Client: The target is a DUF1456 family protein from Pasteurellaceae.

Target sequence: MIKLLDFMDNNDTFQHLLYLTGFVKDNERLIKLLEEKGFSVTKANIKSWRRKSGKPNSRPVPSRILYALFELLFAQKNQNPDFFEYPKETKNSEQ

Starting binder: NEEEEEEEEEEEEELFIVLVALSALKALIRAFKDGIYSYDEFAEMFKWLIDKAKVSRKFRILLLENVYEIAKEEGMSESVLNLIASYLEEARSQ

The predicted pose of the binder on its target:
């Protein structure tokens, strides 16, 4: 069996949850919602958590932030179960 | 050969879907382990995340095998392991 988690860390999970929630395109809305949950989060934080582990200025995303982001996903699902589809693009949108 | 390139591209897209789904399911499992969700909430979100992963049988099995391994490593209950196993058996029977 291929163990896929050997190839992913918590920062990868953060990036994936950003895609699922749509907050990848609206960091300001994410920051506001996280502040409502009691988290002080900046755009620089989000940028650092999106960087791969080992890259300059990468910082590990706190587990409590991952849980908060998942709670936002669950809330989006409860409001509209059809709001998202899994993304199909595999990588470098930086082009 | 364009047909081979299209098949490889499609498999890469499905693998990406599997990785994203696995991230969400790992977060769900850990949130449930920490007592954030009831079993009914967990099962509801689990089903939703799995059903939304529109991938071939081969990739659905890959996803579910990895989810089962995560749940086992996290020490989840027999009821959680059996739930995941039921999805895995259903996928294998297709």
């Amino acid at each position: 069996m291929i163990k896929l988690l050997d190839f992913m860390d918590n920062n990868d999970t953060f990036q994936h949850l950003l895609y699922l929630t749509g907050f990848v395109k609206d960091n300001e809305r994410l920051i506001k919602l996280l502040e409502e949950k009691g988290f002080s989060v900046t755009k620089a934080n989000i940028k650092s958590w999106r960087r791969k582990s080992g890259k300059p200025n990468s910082r590990p995303v706190p587990s409590r932030i991952l849980y908060a982001l998942f709670e936002l996903l669950f809330a989006q699902k409860n409001q509209n179960p059809d709001f998202f589809e899994y993304p199909k693009e595999t990588k470098n949108s930086e082009q | 050969n364009e047909e081979e390139e299209e098949e490889e591209e499609e498999e890469e897209e499905e693998l990406f879907i599997v990785l994203v789904a696995l991230s969400a399911l790992k977060a769900l499992i850990r949130a449930f382990k920490d007592g954030i969700y009831s079993y009914d909430e967990f099962a509801e979100m689990f089903k939703w995340l799995i059903d939304k992963a529109k991938v071939s049988r081969k990739f659905r099995i890959l996803l579910l095998e990895n989810v089962y391994e995560i749940a086992k490593e996290e020490g989840m209950s027999e009821s959680v392991l059996n739930l995941i196993a039921s999805y895995l058996e259903e996928a294998r029977s297709q």

All structures and binding effects here come from computation rather than measurement.

In the first round, what does L to W at position 28 in the binder's first helix do?

Consultant: Predicted binding is reduced. Tryptophan meets the target's F70 just as leucine does, but binder Y37 loses that ring, and binder F16 and L22 each lose some packing. The extra bulk probably crowds its neighbors. The starting design remains the template.

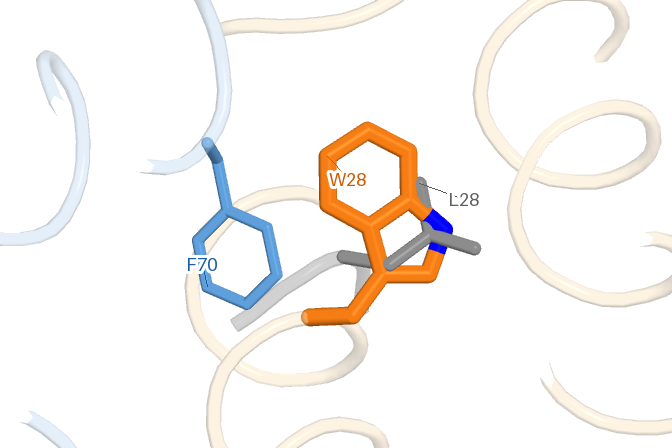
L to W at position 28 beside target F70, with the old side chain gray, the new one orange and target residues blue. Here and below, any dashes link polar atoms that lie close in one sampled model; only those that persist from model to model count as bonds in the text.

Client: And L to Y at position 49, in the second helix?

Consultant: That greatly reduces predicted binding. Tyrosine keeps leucine's contact with target F70 and the backbone hydrogen bond to target Y86, and also reaches target L73 and F84. More contact need not mean a better fit: this greasy patch may accommodate a large ring and its hydroxyl poorly.

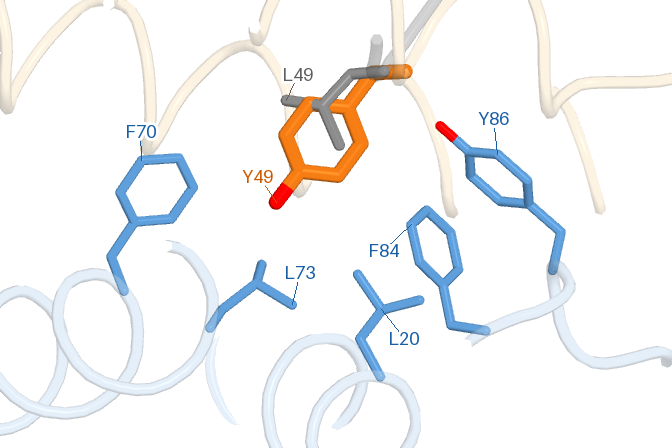
L to Y at position 49, with target F70, L73, F84 and Y86.

Client: What about F to V at position 16, in the first helix?

Consultant: Predicted binding is greatly improved, and this becomes the template. Phenylalanine lies along the target's loop from P87 to T90, while valine touches only K88 and E89. Binder M45 also picks up target K77. The contacts alone don't explain the gain, though a small side chain may sit more easily against that polar loop.

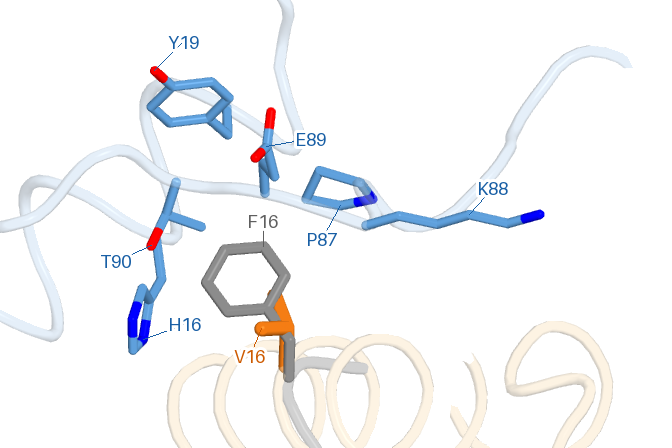
F to V at position 16, with target P87, K88, E89 and T90.

Client: With V16 in place, how does A to R at position 21 fare?

Consultant: Predicted binding drops sharply. Alanine nestles against target Y86, whereas arginine meets target F84 instead. Binder E13 and V16 also lose their hold on the target's K88–E89 stretch, suggesting that a long, charged side chain displaces the loop.

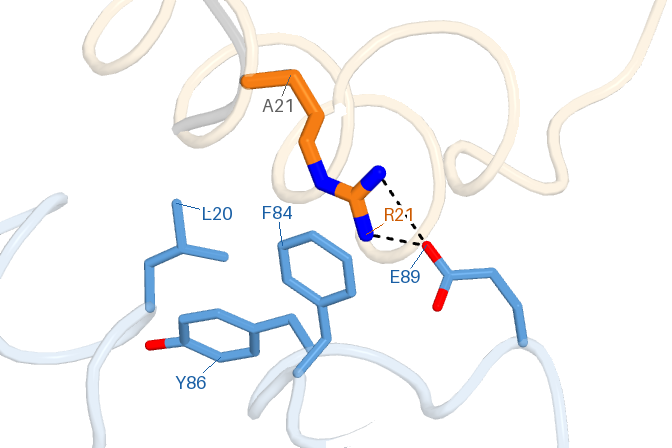
A to R at position 21, with target F84, Y86 and E89.

Client: Does L to R at position 19 behave differently?

Consultant: It also reduces predicted binding, though less severely. Leucine rests on the target's L4 and M8, while arginine only grazes target L4 and H16. A charged group is probably a poor substitute against those nonpolar residues.

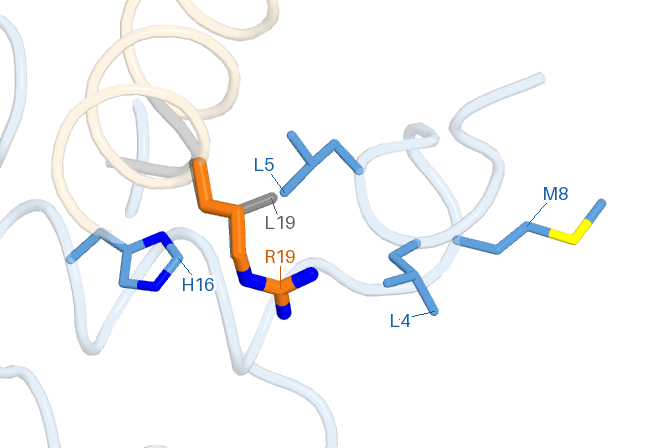
L to R at position 19, with target L4, M8 and H16.

Client: What comes of V to Y at position 20?

Consultant: Predicted binding is essentially unchanged. Both side chains touch target H16, L20, Y86 and P87. Binder K26 gains a hydrogen bond to target T13, while binder K52 loses target F84. There seems to be room for a ring but no net reward, so the template keeps valine.

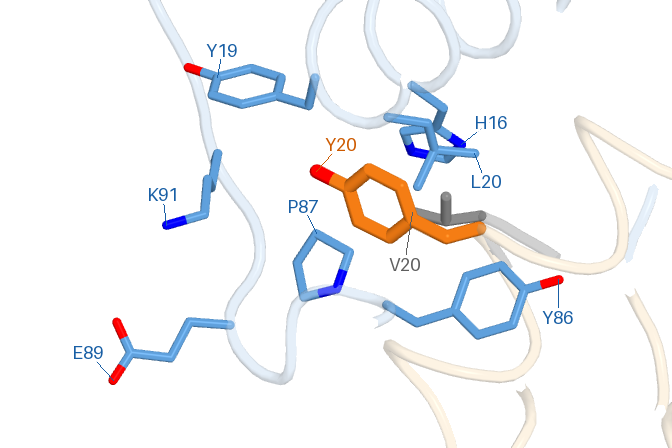
V to Y at position 20, with target H16, L20, Y86 and P87.

Client: How about E to H at position 41, in the second helix?

Consultant: The result is a large reduction in predicted binding. Glutamate lies against target F74, presumably through the carbon part of its side chain, and histidine hardly reaches it. Losing that fit, or the negative charge, may matter, but this swap can't separate the two.

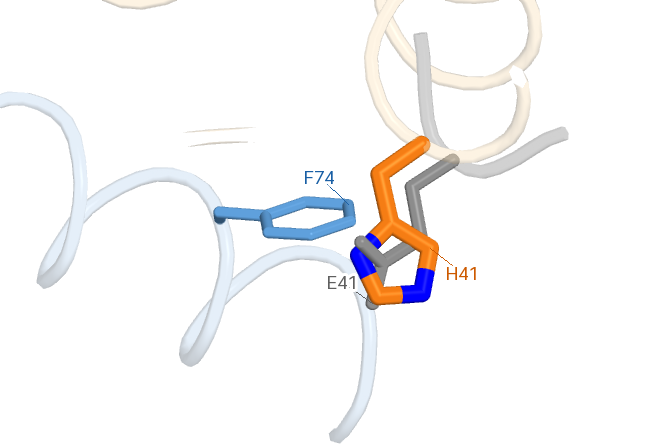
E to H at position 41, beside target F74.

Client: And L to Q at position 22, back in the first helix?

Consultant: Predicted binding is much reduced. Leucine sits among target L4, L5 and M8, while glutamine merely brushes L5. Binder L62, E65 and N66 also lose contacts with the start of the target chain, and new hydrogen bonds from binder K26 and R30 don't compensate. Leucine probably anchors this hydrophobic cluster.

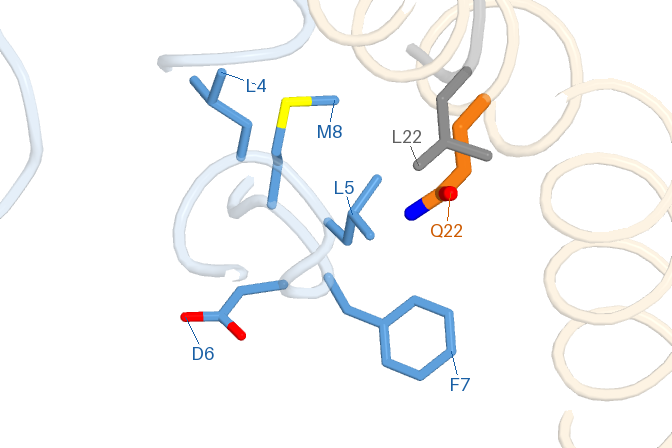
L to Q at position 22, with target L4, L5 and M8.

Client: What happens with S to A at position 23?

Consultant: Predicted binding falls steeply. Serine fits against target T13 and H16 and forms a hydrogen bond with H16. With alanine, the binder has no reliably predicted placement, so its contacts can't be read. Since the swap removes only a hydroxyl, that hydrogen bond is likely important.

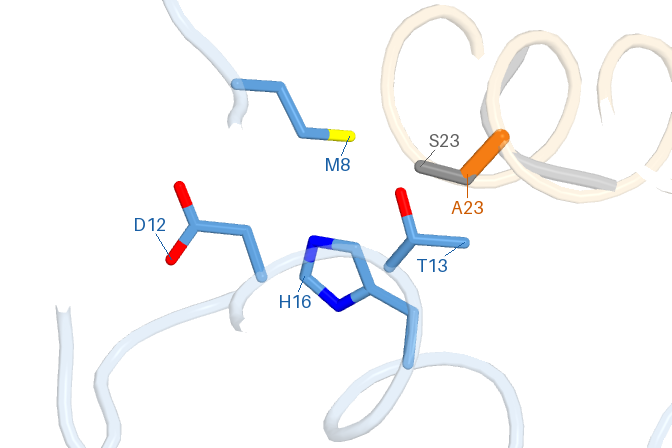
S to A at position 23, with target T13 and H16.

Client: In the third helix, what does E to I at position 65 do?

Consultant: It reduces predicted binding. Glutamate lies against target M1, but isoleucine finds no lasting partner, and binder N66 loses its hydrogen bond to the backbone of target I2. The longer, flexible side chain may better suit this end of the target.

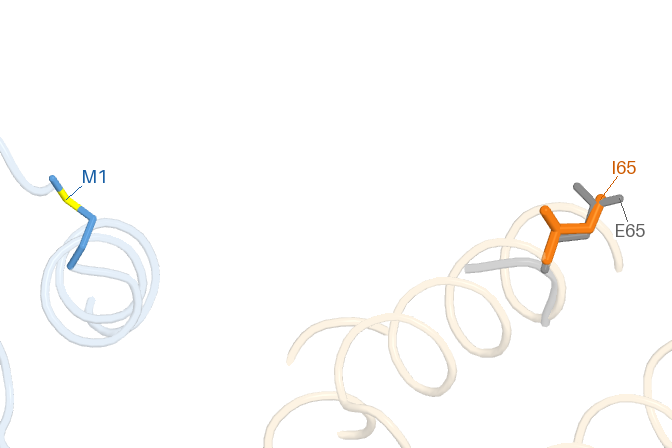
E to I at position 65, beside target M1.

Client: What about A to V at position 53, in the loop after the second helix?

Consultant: Predicted binding is improved, so V53 joins V16 in the template. Both alanine and valine touch target Y86, and binder E73 loses its salt bridge to target K3. Valine may cover the ring a little better, but the contacts offer no clear explanation.

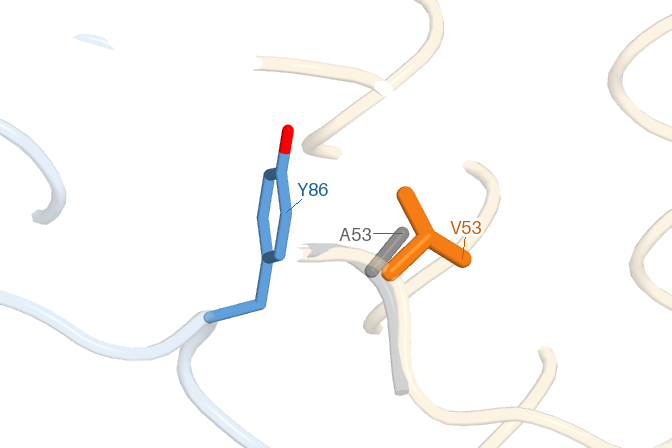
A to V at position 53, beside target Y86.

Client: How does V to T at position 18 turn out?

Consultant: It leaves predicted binding about the same. Valine and the similarly shaped threonine both just skim target L4, so an added hydroxyl probably has little to disturb. The template keeps valine.

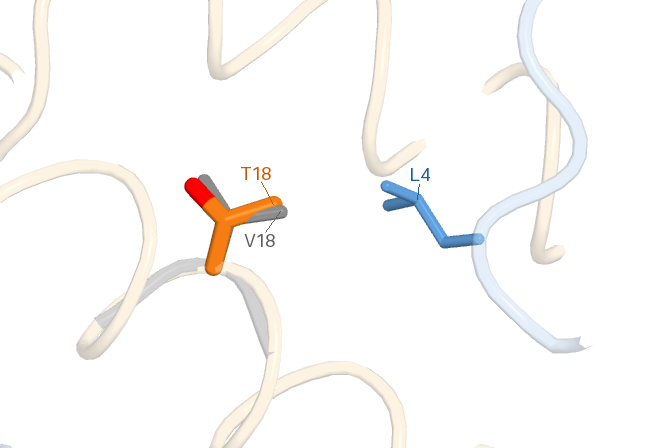
V to T at position 18, near target L4.

Client: And L to I at position 15?

Consultant: Again, predicted binding is effectively unchanged. Leucine's faint contact with target L4 disappears with isoleucine, suggesting that it contributes little. Leucine stays.

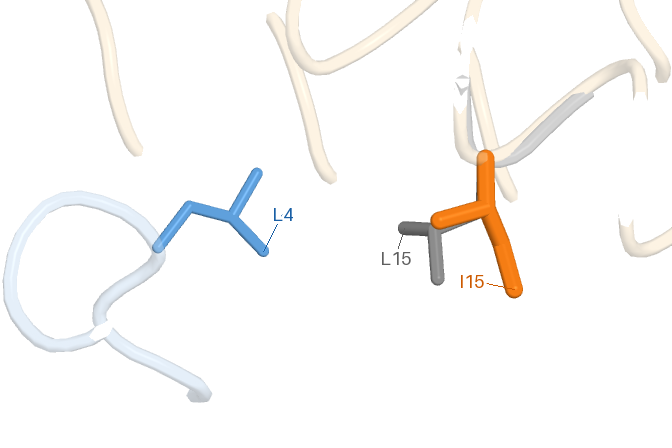
L to I at position 15, near target L4.

Client: What does E to Y at position 69, in the third helix, bring?

Consultant: No real change in predicted binding. Tyrosine keeps glutamate's contact with target M1 and adds packing and a hydrogen bond with target K3. Those gains may only offset the loss of an acid near that lysine. The swap isn't carried forward.

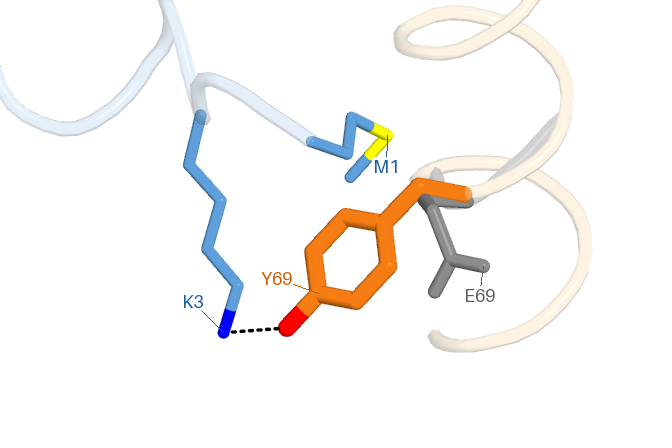
E to Y at position 69, with target M1 and K3.

Client: How does A to V at position 27, in the first helix, fare?

Consultant: Predicted binding improves, and the template takes V27. Alanine reaches only target F70, while valine also meets target L66 and Y67, and binder K26 settles against target T13. The added methyl groups plausibly fill spare room along this hydrophobic face.

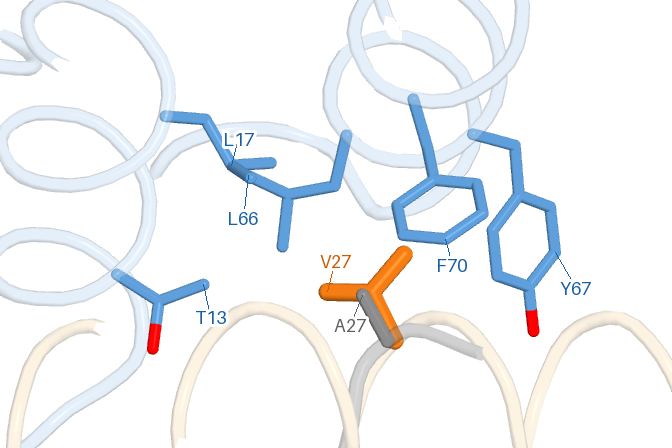
A to V at position 27, with target L66, Y67 and F70.

Client: What if this round tries V to A at position 53?

Consultant: Predicted binding holds about level, with either residue touching target Y86. Valine's earlier advantage is therefore uncertain, or depends on the rest of the sequence, which now includes V27. The template retains V53.

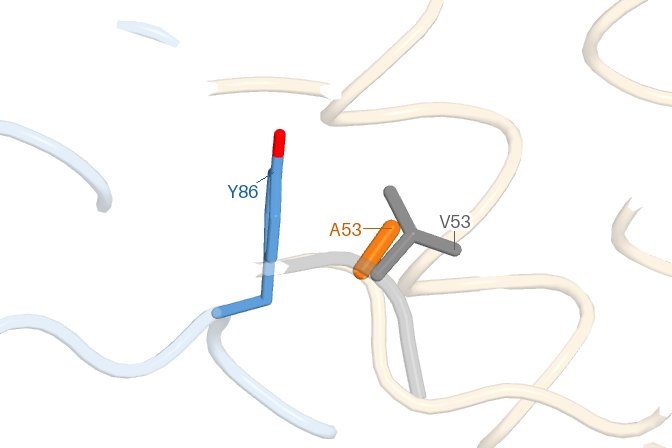
V to A at position 53, beside target Y86.

Client: And A to V at position 21?

Consultant: Predicted binding is reduced. Valine keeps alanine's contact with target Y86, but binder E13 and V16 lose the target's K88–E89 stretch, as they do with arginine here. Even modest extra bulk seems to shift that loop, so alanine stays.

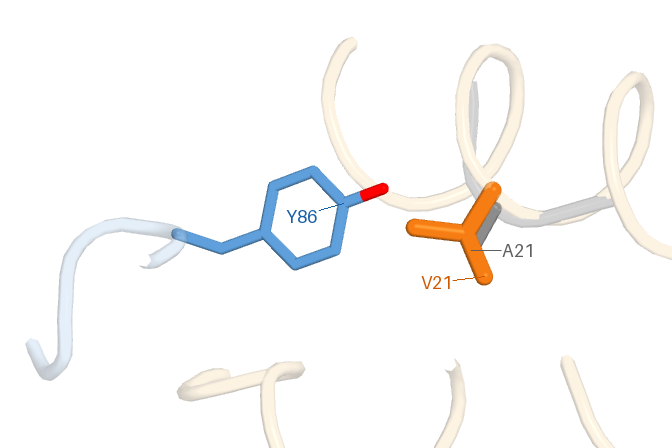
A to V at position 21, beside target Y86.

Client: Which design is best overall?

Consultant: The template carrying F to V at position 16, A to V at position 27 and A to V at position 53. Its predicted binding is greatly improved over the start, and its interface is modelled with confidence.

Final sequence: NEEEEEEEEEEEEELVIVLVALSALKVLIRAFKDGIYSYDEFAEMFKWLIDKVKVSRKFRILLLENVYEIAKEEGMSESVLNLIASYLEEARSQ

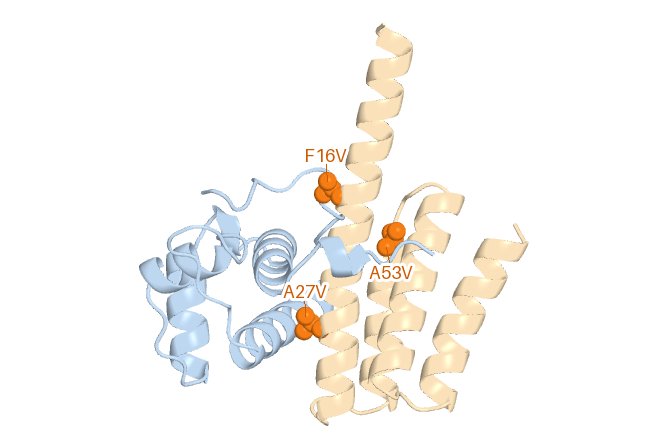
The whole final complex, with the target pale blue, the binder pale orange and the side chains that differ from the start as orange spheres.

Client: So what does this target want from a binder?

Consultant: The predictions favor closely sized nonpolar side chains around a few polar contacts. At the start of the target chain, they favor binder L19 and L22 against target L4 and M8, with binder E65 beside target M1. In the middle, they favor binder S23, whose hydroxyl bonds to target T13 and H16 in the final model.

On the target's face from L66 to F74, they favor valine at binder position 27, leucine at 28 and 49, and glutamate at 41. Binder M45 and W48 also cover this area, though no swap tests them. Along the target's loop from Y86 to E89, small is preferred: valine at binder position 16, alanine at 21, and valine or alanine at 53. Binder positions 15, 18, 20 and 69 tolerate the swaps tried.

The predictions argue against large rings at binder positions 16, 28 and 49, extra bulk at 21, charged or polar replacements at 19 and 22, histidine at 41, isoleucine at 65, and removing the hydroxyl at 23.